# Shaping a nanobody against a Streptomyces homeobox domain-containing protein

The starting design was a nanobody that rested all three CDR loops against a Streptomyces homeobox domain-containing protein, or possibly one domain of it. Every structure and outcome described here was computed, and none was measured.

Target: MRCDLCGTFSTPGSQIHALVADSSAVYGQDPLLDGRRILTACSPQHLAELQHHYRQRPFVDVELWAGKVALALQRHPGGLSTRQLAQKTGLTVSQVEHAVIWRHENHPAPPPIEPAD

Starting nanobody: QVQLVESGGGLVQAGGSLRLSCAASGSIRNILVVGWYRQAPGKQRELVATIIGVDEIEYADSVKGRFTISRDNAKNTVYLQMNSLKPEDTAVYYCRHLLYDGGEPRDYWGQGTQVTVSS

Here is the predicted structure of the unmutated complex.
């Protein structure tokens, strides 16, 4: 597994991990992890630097809602109504409506921090 | 492998208190999320309290002000202090850990401990 900051490969036992807030991160497997990114680092110093970089990014609530809506639609290619989206994502109908508008306006997320090769 | 051992459940009168413990043992490298869930008969399992990352704590609205989650990292043990218990708190309580025991995060659940609150 590679350090997210420097790209150094190491054994899993030598790596450390932390969570940071990231409104662009939606995995859809655990509601508690939506809006959070798991960081992997080879040292406490690199972990702290990664945490600092992600803390500089604004947390945008509607970006998170849009990510949840996008994932639900990906899983249902025939489409979903606003009420069905609210049910599947756990969002209110109002939150779904804002998320749909936000997605229509094409707001690309910042890329993850990745090591240079 | 990681094993979770829950304890501290039982029968208590309304207004009483209980403290649940969940000890984690095995090849634990990094704990990302710890928490308590509960499931009453005929209901879906629901989140009660969780610690996310180092110190981000969330509670279900129904338990705020009455329940406190804490942990002792040296013992890999998470606690749920339950005060002012109500009959509605009657459920099986499960501890949950999301952690690294190797190269990828794994989700572990305890077998559950019964809490029964009599009126």
């Amino acid at each position: 597994m590679r350090c997210d900051l420097c790209g150094t490969f190491s054994t899993p036992g030598s790596q450390i991990h932390a969570l940071v807030a990231d409104s662009s991160a939606v995995y859809g497997q655990d509601p508690l992890l939506d809006g959070r990114r798991i960081l992997t680092a080879c040292s406490p110093q690199h972990l702290a630097e990664l945490q600092h970089h992600y803390r500089q990014r604004p947390f945008v609530d509607v970006e998170l809602w849009a990510g949840k809506v996008a994932l639900a639609l990906q899983r249902h290619p025939g489409g979903l109504s606003t009420r069905q989206l609210a049910q599947k994502t756990g969002l209110t109908v109002s939150q779904v409506e804002h998320a749909v508008i936000w997605r229509h306006e094409n707001h690309p997320a910042p890329p993850p921090i990745e090591p240079a090769d | 492998q990681v094993q979770l051992v829950e304890s501290g459940g039982g029968l208590v009168q309304a207004g009483g208190s209980l403290r649940l413990s969940c000890a984690a043992s095995g090849s634990i490298r990094n704990i990302l999320v710890v928490g308590w869930y509960r499931q009453a008969p005929g209901k879906q399992r629901e989140l009660v309290a969780t610690i996310i990352g180092v110190d981000e704590i969330e509670y279900a609205d129904s338990v705020k002000g009455r329940f406190t989650i804490s942990r002792d990292n040296a013992k890999n043990t998470v606690y749920l202090q339950m005060n002012s218990l109500k009959p509605e708190d009657t459920a099986v309580y499960y501890c949950r850990h999301l952690l690294y025991d190797g190269g990828e995060p794994r989700d572990y659940w305890g077998q559950g401990t019964q809490v029964t609150v009599s009126s």

Residues are numbered sequentially along each chain, with no antibody scheme, and all mutations are in the binder. The binder's Leu32 and Tyr100 lay on target strands around His17 and Ile38, with its Arg29 and Asn30 making hydrogen bonds nearby. Its Thr50 and Leu98 met the target's helical Leu32 and Leu33, respectively. Salt bridges joined binder Glu56 and Glu58 to target Arg36, and binder Arg96 to target Asp30. This was the initial working design, meaning the best so far, from which each variant was made and against which it was compared.

## 1. The central leucine and CDR3

The first variant combined Leu32→Ser, Val33→Leu, Arg96→Leu and Gly103→Arg. Binder Leu32 had packed against target His17, Leu19 and Ile38, and Arg96 had paired with target Asp30, while the other two only grazed the surface.

The modelled interface deteriorated. The nanobody adopted a different pose, with its Arg103 hydrogen-bonded to the target backbone at Leu73, His76 and Pro77. Losing a hydrophobic contact and a salt bridge together may have released it from the original site.

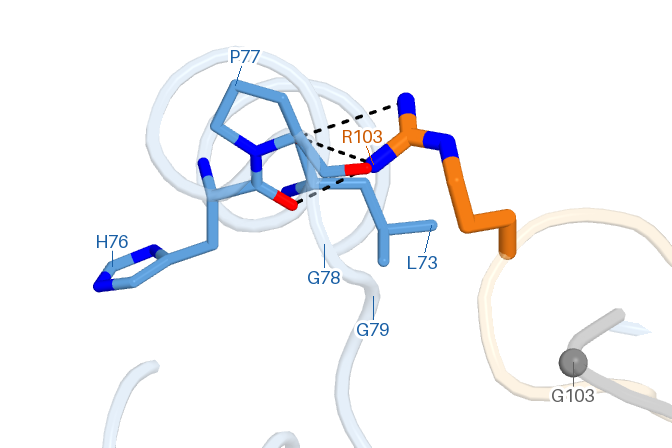
Gly103→Arg near target Leu73, His76 and Pro77 with the binders superposed, showing old side chains in gray, new ones in orange and target residues in blue. These views use one predicted model apiece and draw its polar contacts as dashes; some don't hold up in repeat predictions, and the text doesn't count them.

## 2. Two charged residues

Arg29→Leu replaced a side chain hydrogen-bonded to target His17 and the backbone of Pro12 and Gln15. Glu56→Gln neutralized a partner of target Arg36.

The pair was predicted to be very harmful, leaving no reliable placement for the nanobody. Leucine cannot make arginine's side-chain hydrogen bonds, but the two mutations' effects could not be separated.

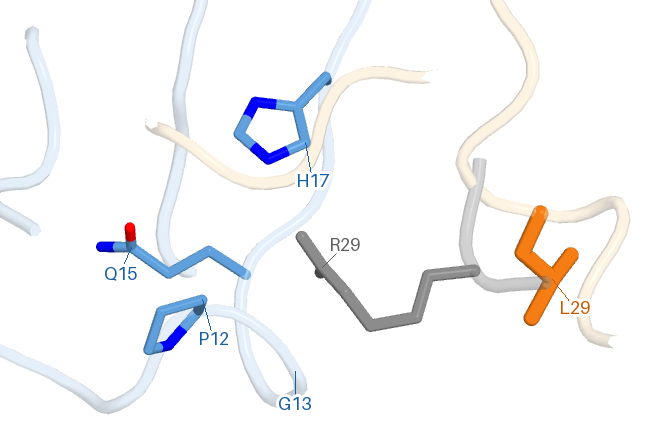
Arg29→Leu beside target Pro12, Gly13, Gln15 and His17.

## 3. CDR1 and Gly53

Arg29→Tyr and Leu32→Val altered two residues in contact with target His17. They came with Val33→Glu and Gly53→Ser, at positions that had brushed target Leu19.

This set was predicted to be harmful, and the pose shifted. Binder Ser53 bonded to the backbone of target Leu19, but Tyr29 found no stable partner and Val32 fell short of target Ile38. Binder Glu33 paired with target Arg36 as Glu56 lost its bridge, and binder Arg96 came close to that same positive charge. The new salt bridge seems to have rearranged the charge network at a cost.

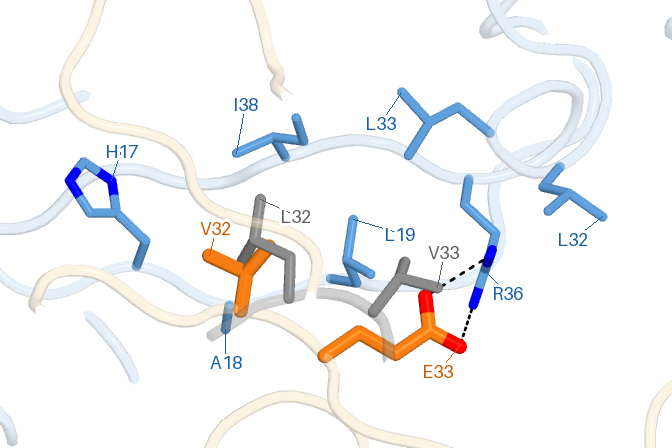
Leu32→Val and Val33→Glu among target His17, Leu19, Arg36 and Ile38.

## 4. CDR2 and Arg29

Arg29→Val, in the hydrogen-bonding part of CDR1, was joined by Thr50→Asp, Ile52→Leu and Glu56→Tyr. Binder Thr50 had rested on target Leu32, while Ile52 and Glu56 had engaged target Arg36.

The modelled interface deteriorated sharply, and no pose could be trusted. Placing a carboxylate against a leucine while removing a salt bridge is a plausible cause.

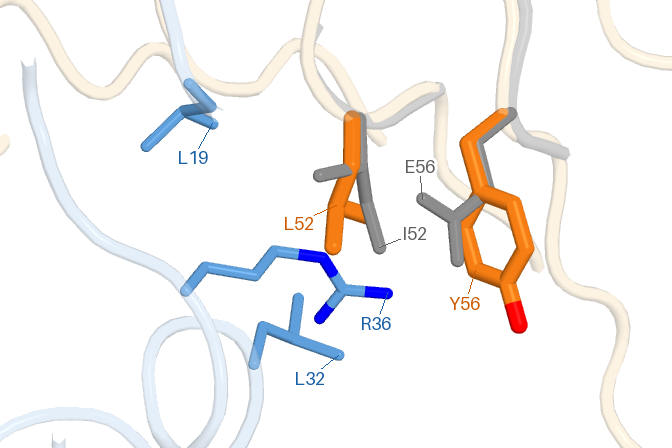
Ile52→Leu and Glu56→Tyr, overlaid on the earlier pose, near target Leu19, Leu32 and Arg36.

## 5. Around the strands and Asp30

This variant carried Asn30→Gly, Leu32→Trp, Arg96→Gln and Gly103→Gln. The first two positions had contacted target His17, the third had bridged to target Asp30, and the last had skimmed target Met1 and Pro12.

The prediction was that these were strongly harmful, with the binder's position left uncertain. Several established contacts changed at once, so no single cause stood out.

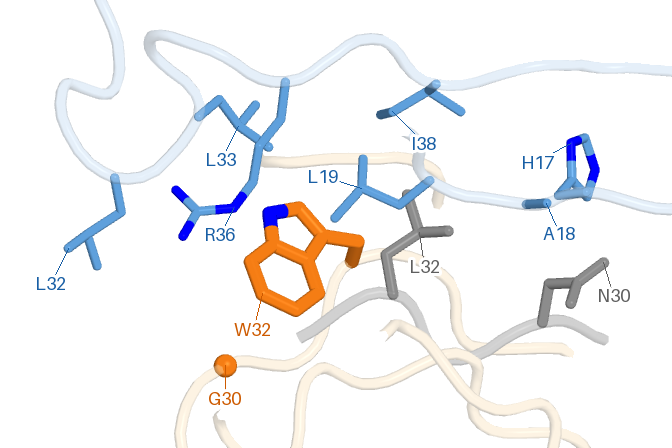
Leu32→Trp and Asn30→Gly near target His17, Leu19 and Ile38.

## 6. The rim of the site

Arg29→Asn and Asn30→Glu changed the residues hydrogen-bonded around target His17. Alongside them, Glu56→Gln altered a partner of target Arg36, and Gly103→Leu added a side chain near target Met1 and Pro12.

The combination was predicted to be harmless but no better, and was not kept. Binder Asn29 made only glancing contact, while Glu30 hydrogen-bonded to both the backbone and side chain of target His17. Binder Gln56 hydrogen-bonded to target Arg36, and Leu103 packed on target Met1 and Pro12. Gains and losses may have balanced. Evidently neither Arg29 nor the charge at position 56 was indispensable in this setting.

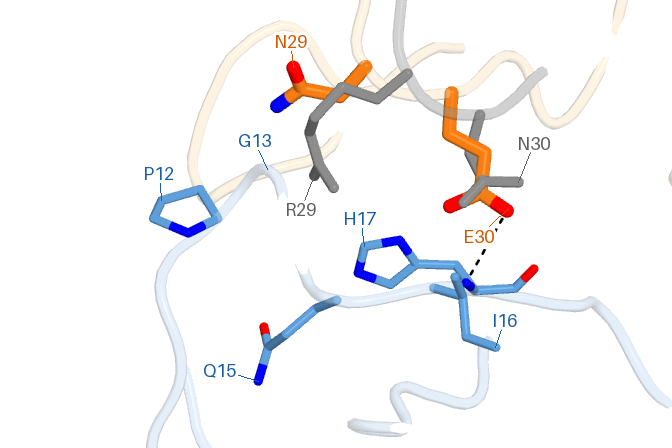
Asn30→Glu and Arg29→Asn beside target Pro12, Gln15, Ile16 and His17.

## 7. Positions 29 and 30

Arg29→Trp and Asn30→Leu put hydrophobic groups where the binder had hydrogen-bonded to the target backbone at Pro12, Gln15 and His17.

No dependable pose emerged, and the pair was predicted to be very harmful. Since polar replacements had been tolerated in variant 6, this stretch of backbone probably needs at least one polar partner.

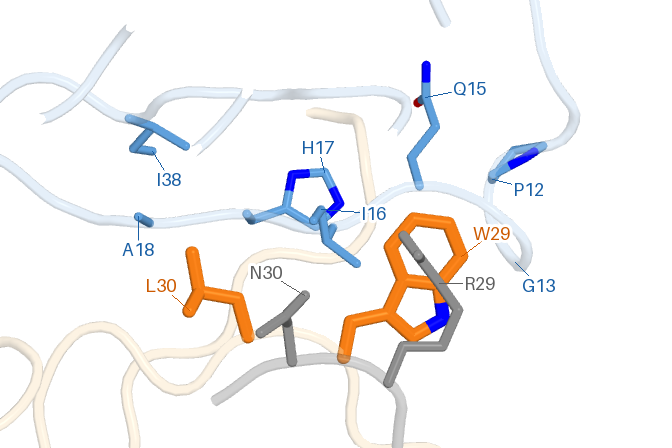
Arg29→Trp and Asn30→Leu near target Pro12, Gln15 and His17.

## 8. The hydrophobic contacts

Leu32→Ala and Tyr100→Val shrank the side chains covering target His17 and Ile38. Leu98→Arg placed a charge where the binder had touched target Leu33, and Gly103→Asp added another near target Met1.

The modelled interface deteriorated severely, with no credible docking. Much of the nonpolar packing had probably been stripped away.

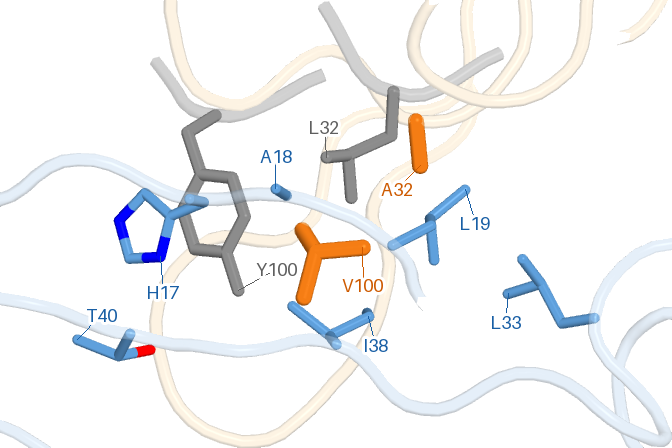
Tyr100→Val and Leu32→Ala, superposed on the earlier pose, by target His17, Leu19 and Ile38.

## 9. Positions 33 and 104

Val33→Ile enlarged a residue that had only grazed target Leu19, Leu32 and Leu33. Glu104→Lys reversed a charge that had no lasting partner.

The modelled interface improved, and this variant became the working design. Binder Ile33 now packed against target Leu32 and Leu33, suggesting that its extra carbon closed a small hydrophobic gap. Binder Lys104 made no persistent contact, although an indirect contribution could not be excluded.

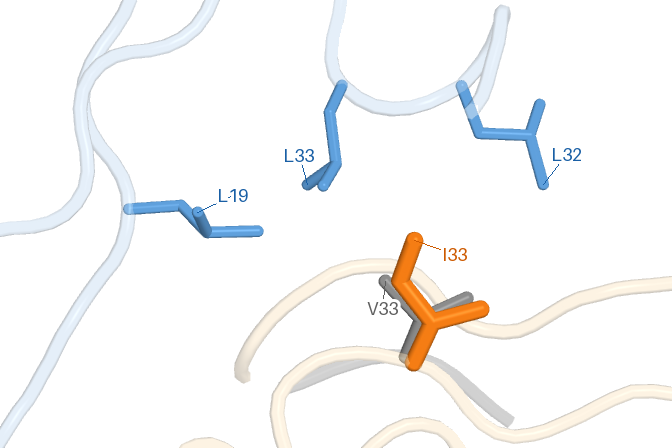
Val33→Ile with target Leu19, Leu32 and Leu33.

## 10. Two aromatic substitutions

Gly53→Tyr introduced a ring where the binder had lightly touched target Leu19, and Arg96→Phe removed the charge facing target Asp30.

Together they were predicted to be highly harmful, and the model settled on no convincing pose. Crowding at position 53, the missing salt bridge, or both could account for this.

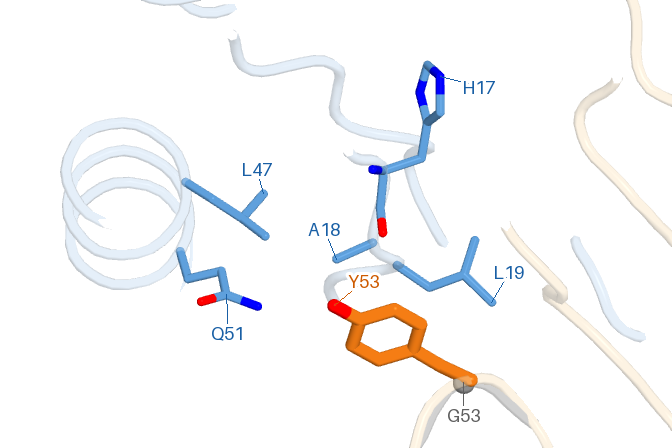
Gly53→Tyr, placed on the earlier pose, near target His17, Ala18 and Leu19.

## 11. An isomer and an amide

Ile33→Leu moved the branch point of the side chain lying against target Leu32 and Leu33. Lys104→Gln changed a residue that had been free of the target.

The modelled interface deteriorated greatly. Binder Leu33 kept target Leu32 but lost target Leu33, and Gln104 remained unengaged. Isoleucine's shape may suit this spot better, though so small a contact change hardly explained the size of the effect.

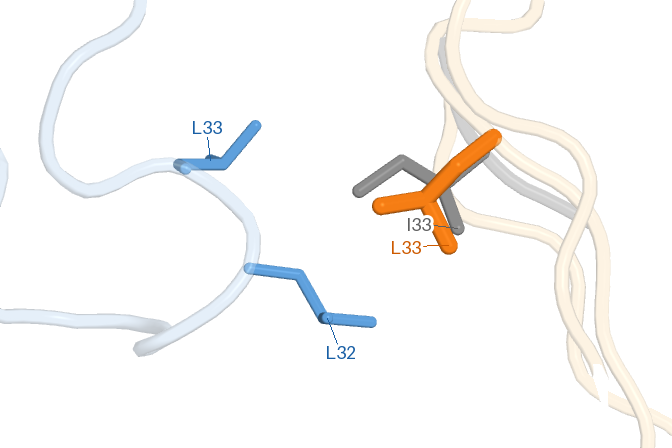
Ile33→Leu against target Leu32 and Leu33.

## 12. Across all three loops

Leu32→Met and Gly53→Ala, both near target Leu19, accompanied Arg96→Ser, opposite target Asp30, and Pro105→Ile. In the working design, the proline had packed on target Leu33.

This variant was predicted to be markedly harmful. Binder Ile105 spread across target Tyr27, Gln29, Leu33 and Ile38, and Ala53 packed on target Leu19. However, binder Met32 lost target Ile38 and Ser96 made no stable contact. Those losses may have outweighed the added packing.

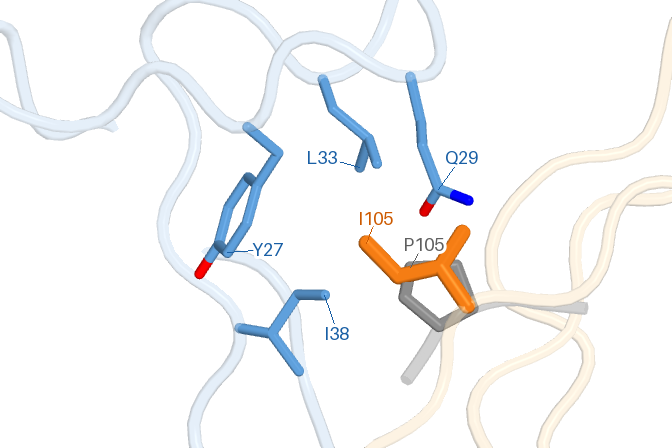
Pro105→Ile among target Tyr27, Gln29, Leu33 and Ile38.

## 13. Mostly CDR3

Ile31→Val, Leu99→Ile and Asp101→Arg changed residues without any steady hold on the target. Pro105→Phe replaced the proline resting on target Leu33.

The set was predicted to be helpful and became the working design. Binder Phe105 covered target Tyr27, Gln29, Leu33, Ile38 and Pro115, while Arg101 packed on target Pro12. Binder Asn30 gained a hydrogen bond to the backbone of target Gln15, though Arg29 loosened from target Gly13 and Leu98 left target Leu33. Binder Val31 and Ile99 stayed out of contact. The ring filling a largely nonpolar patch, with Arg96 still present, is an attractive explanation, but it was not tested alone.

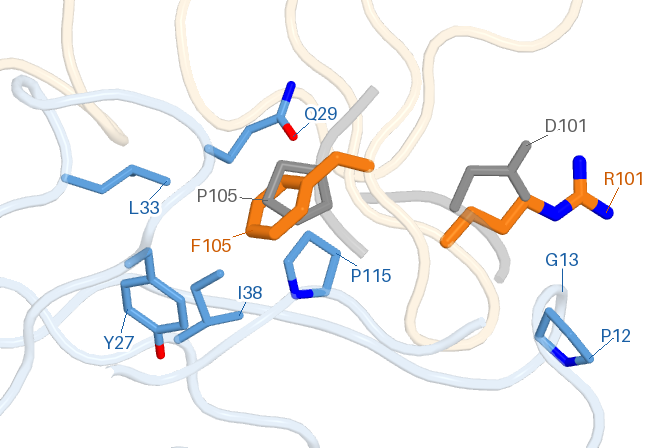
Pro105→Phe and Asp101→Arg with target Pro12, Tyr27, Gln29, Leu33, Ile38 and Pro115.

## 14. Positions 100 and 104

Tyr100→Ser removed a ring that lay on target Met1, His17 and Ile38. Lys104→Val replaced a residue just brushing target Ala116.

The modelled interface deteriorated drastically, and the pose became uncertain. The ring's loss seemed the likelier cause, since serine cannot cover that surface.

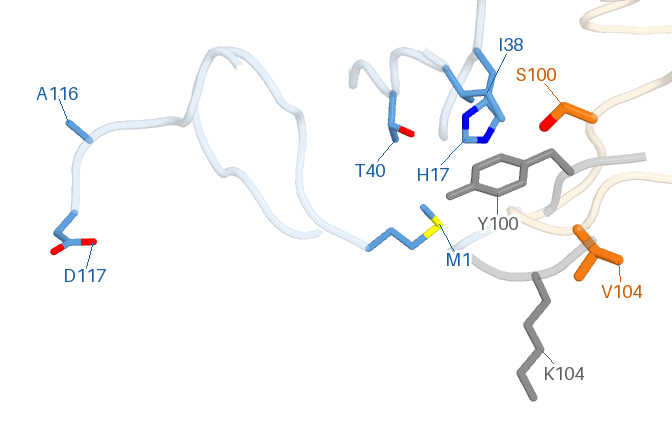
Tyr100→Ser and Lys104→Val near target Met1, His17, Ile38 and Ala116.

## 15. Either side of the target's Leu33

Ile33→Lys and Phe105→Ser made polar two residues packed on target Leu33. Arg29→Val and Lys104→Arg changed residues that had skimmed target Gly13 and Ala116, respectively.

These mutations were predicted to be harmful. The nanobody docked differently, its Lys33 pairing with target Glu105 and its Ser105 bonding to target His104. Polar side chains probably suited the original leucine-rich patch poorly.

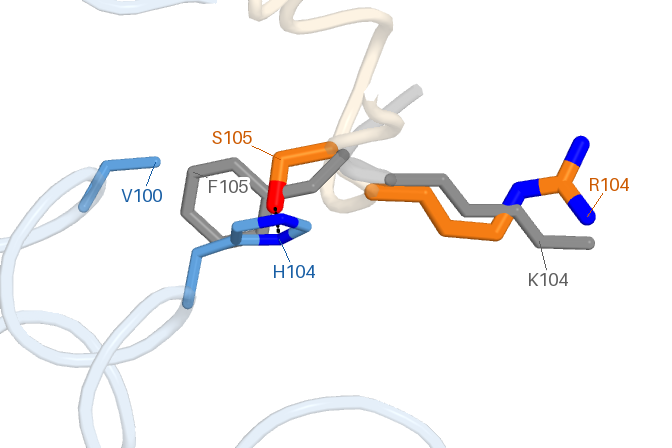
Phe105→Ser and Lys104→Arg, with the binders superposed, near target Val100 and His104.

## 16. Polar side chains in CDR1 and CDR3

Leu32→Asn changed the residue on target Leu19 and Ile38, and Leu98→Lys the one now on target Gln29. Arg29→Lys and Arg101→Gln altered residues near target Gly13 and Pro12.

The modelled interface deteriorated substantially. Binder Lys98 formed a salt bridge with target Asp30, but Lys29, Asn32 and Gln101 held no firm contacts, and Asn30 lost its bonds to the target backbone. Losing the leucine at position 32 may have unseated this part of CDR1.

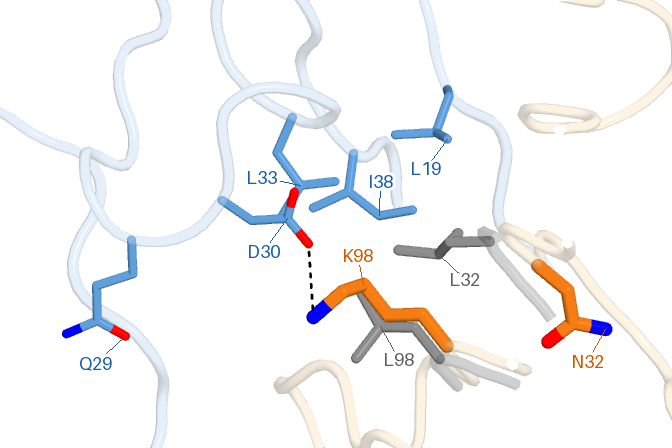
Leu98→Lys and Leu32→Asn near target Leu19, Gln29, Asp30 and Ile38.

## 17. Two arginines and two size changes

Ile52→Arg changed a residue packed on target Leu32 and Arg36, and Tyr100→Arg replaced the ring over target His17. Ile33→Val shortened the contact with the target's helical leucines, while Gly103→Tyr added bulk near target Met1.

The variant was predicted to be very harmful and could not be placed with confidence. Repulsion between binder Arg52 and target Arg36 may have compounded the loss of packing.

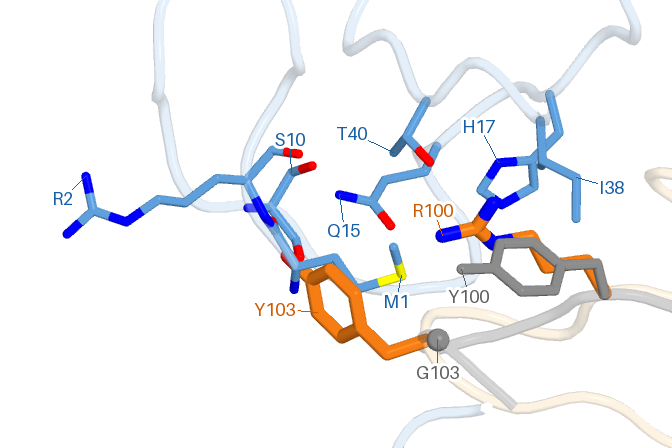
Tyr100→Arg and Gly103→Tyr, overlaid on the earlier pose, near target Met1, His17 and Ile38.

## 18. Arg29 and the tyrosine hydroxyl

Arg29→Ser shortened a residue that by now only grazed target Gly13. Tyr100→Phe took the hydroxyl off the ring lying on target Met1, His17 and Ile38.

The modelled interface was essentially unchanged, and the working design stayed. Binder Phe100 preserved those contacts, while Ser29 had no lasting partner. The ring therefore appeared to matter more than its hydroxyl.

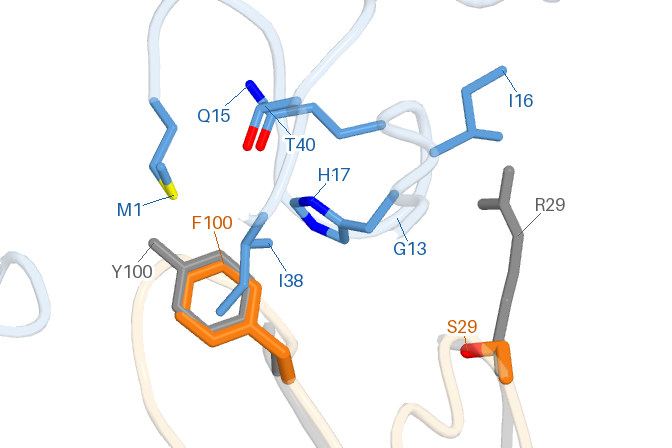
Tyr100→Phe and Arg29→Ser with target Met1, Gly13, His17 and Ile38.

## 19. The residues around the target's Ile38

Leu32→Trp, Tyr100→Met and Phe105→Leu all changed residues packed on target Ile38. Leu98→Arg replaced the leucine on target Gln29.

The prediction was strongly harmful. Binder Trp32 packed across target His17, Ala18, Leu19 and Ile38, and Arg98 paired with target Asp30. Yet binder Met100 lost target Met1, Leu105 retained only target Leu33 and Ile38, and Asn30 let go of target Gln15 and His17. Tryptophan may have displaced CDR1 while the smaller CDR3 side chains covered less surface.

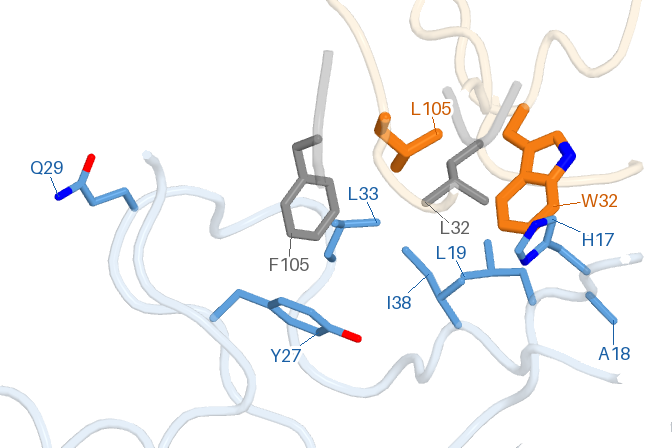
Leu32→Trp and Phe105→Leu among target His17, Leu19, Tyr27, Leu33 and Ile38.

## What this target wants from a binder

The best design was variant 13, carrying Val33→Ile and Glu104→Lys from variant 9 together with Ile31→Val, Leu99→Ile, Asp101→Arg and Pro105→Phe. It was predicted to be far better than the start, although confidence in its interface was only moderate.

Final nanobody: QVQLVESGGGLVQAGGSLRLSCAASGSIRNVLIVGWYRQAPGKQRELVATIIGVDEIEYADSVKGRFTISRDNAKNTVYLQMNSLKPEDTAVYYCRHLIYRGGKFRDYWGQGTQVTVSS

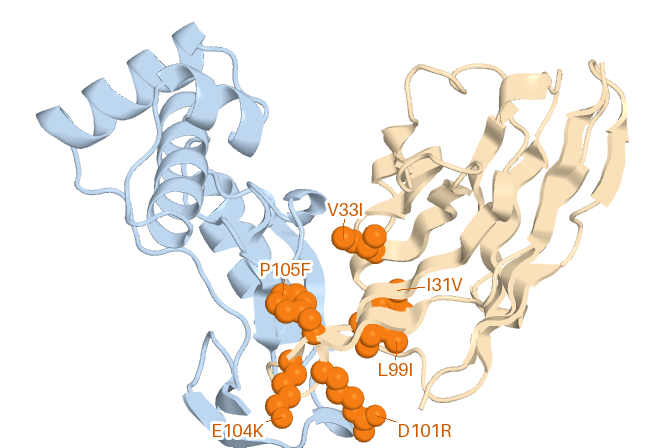
The final complex, with the target in pale blue, the binder in pale orange and side chains that differ from the start as orange spheres.

Because mutations always came in groups, these preferences are inferences. The predictions favored a closely fitted hydrophobic center: binder Leu32 on target Leu19 and Ile38, and binder Ile33, Leu47, Thr50 and Ile52 around target Leu32. They also favored two aromatic rings in CDR3, with tyrosine or phenylalanine at position 100 over target Met1, His17 and Ile38, and phenylalanine at 105 reaching from target Tyr27 to Pro115.

Around that center, the predictions favored a polar residue at binder position 30 for the backbone of target His17, Arg96 opposite target Asp30, and acidic residues at 56 and 58 facing target Arg36. Glutamine at 56 was tolerated in one combination, as were asparagine and serine at 29.

The changes to avoid were replacing binder Leu32 or Arg96, enlarging Gly53, removing either aromatic ring, and putting a charge at 33, 50, 52 or 98. Every variant that included one of these was predicted to be harmful, even when it gained a new salt bridge.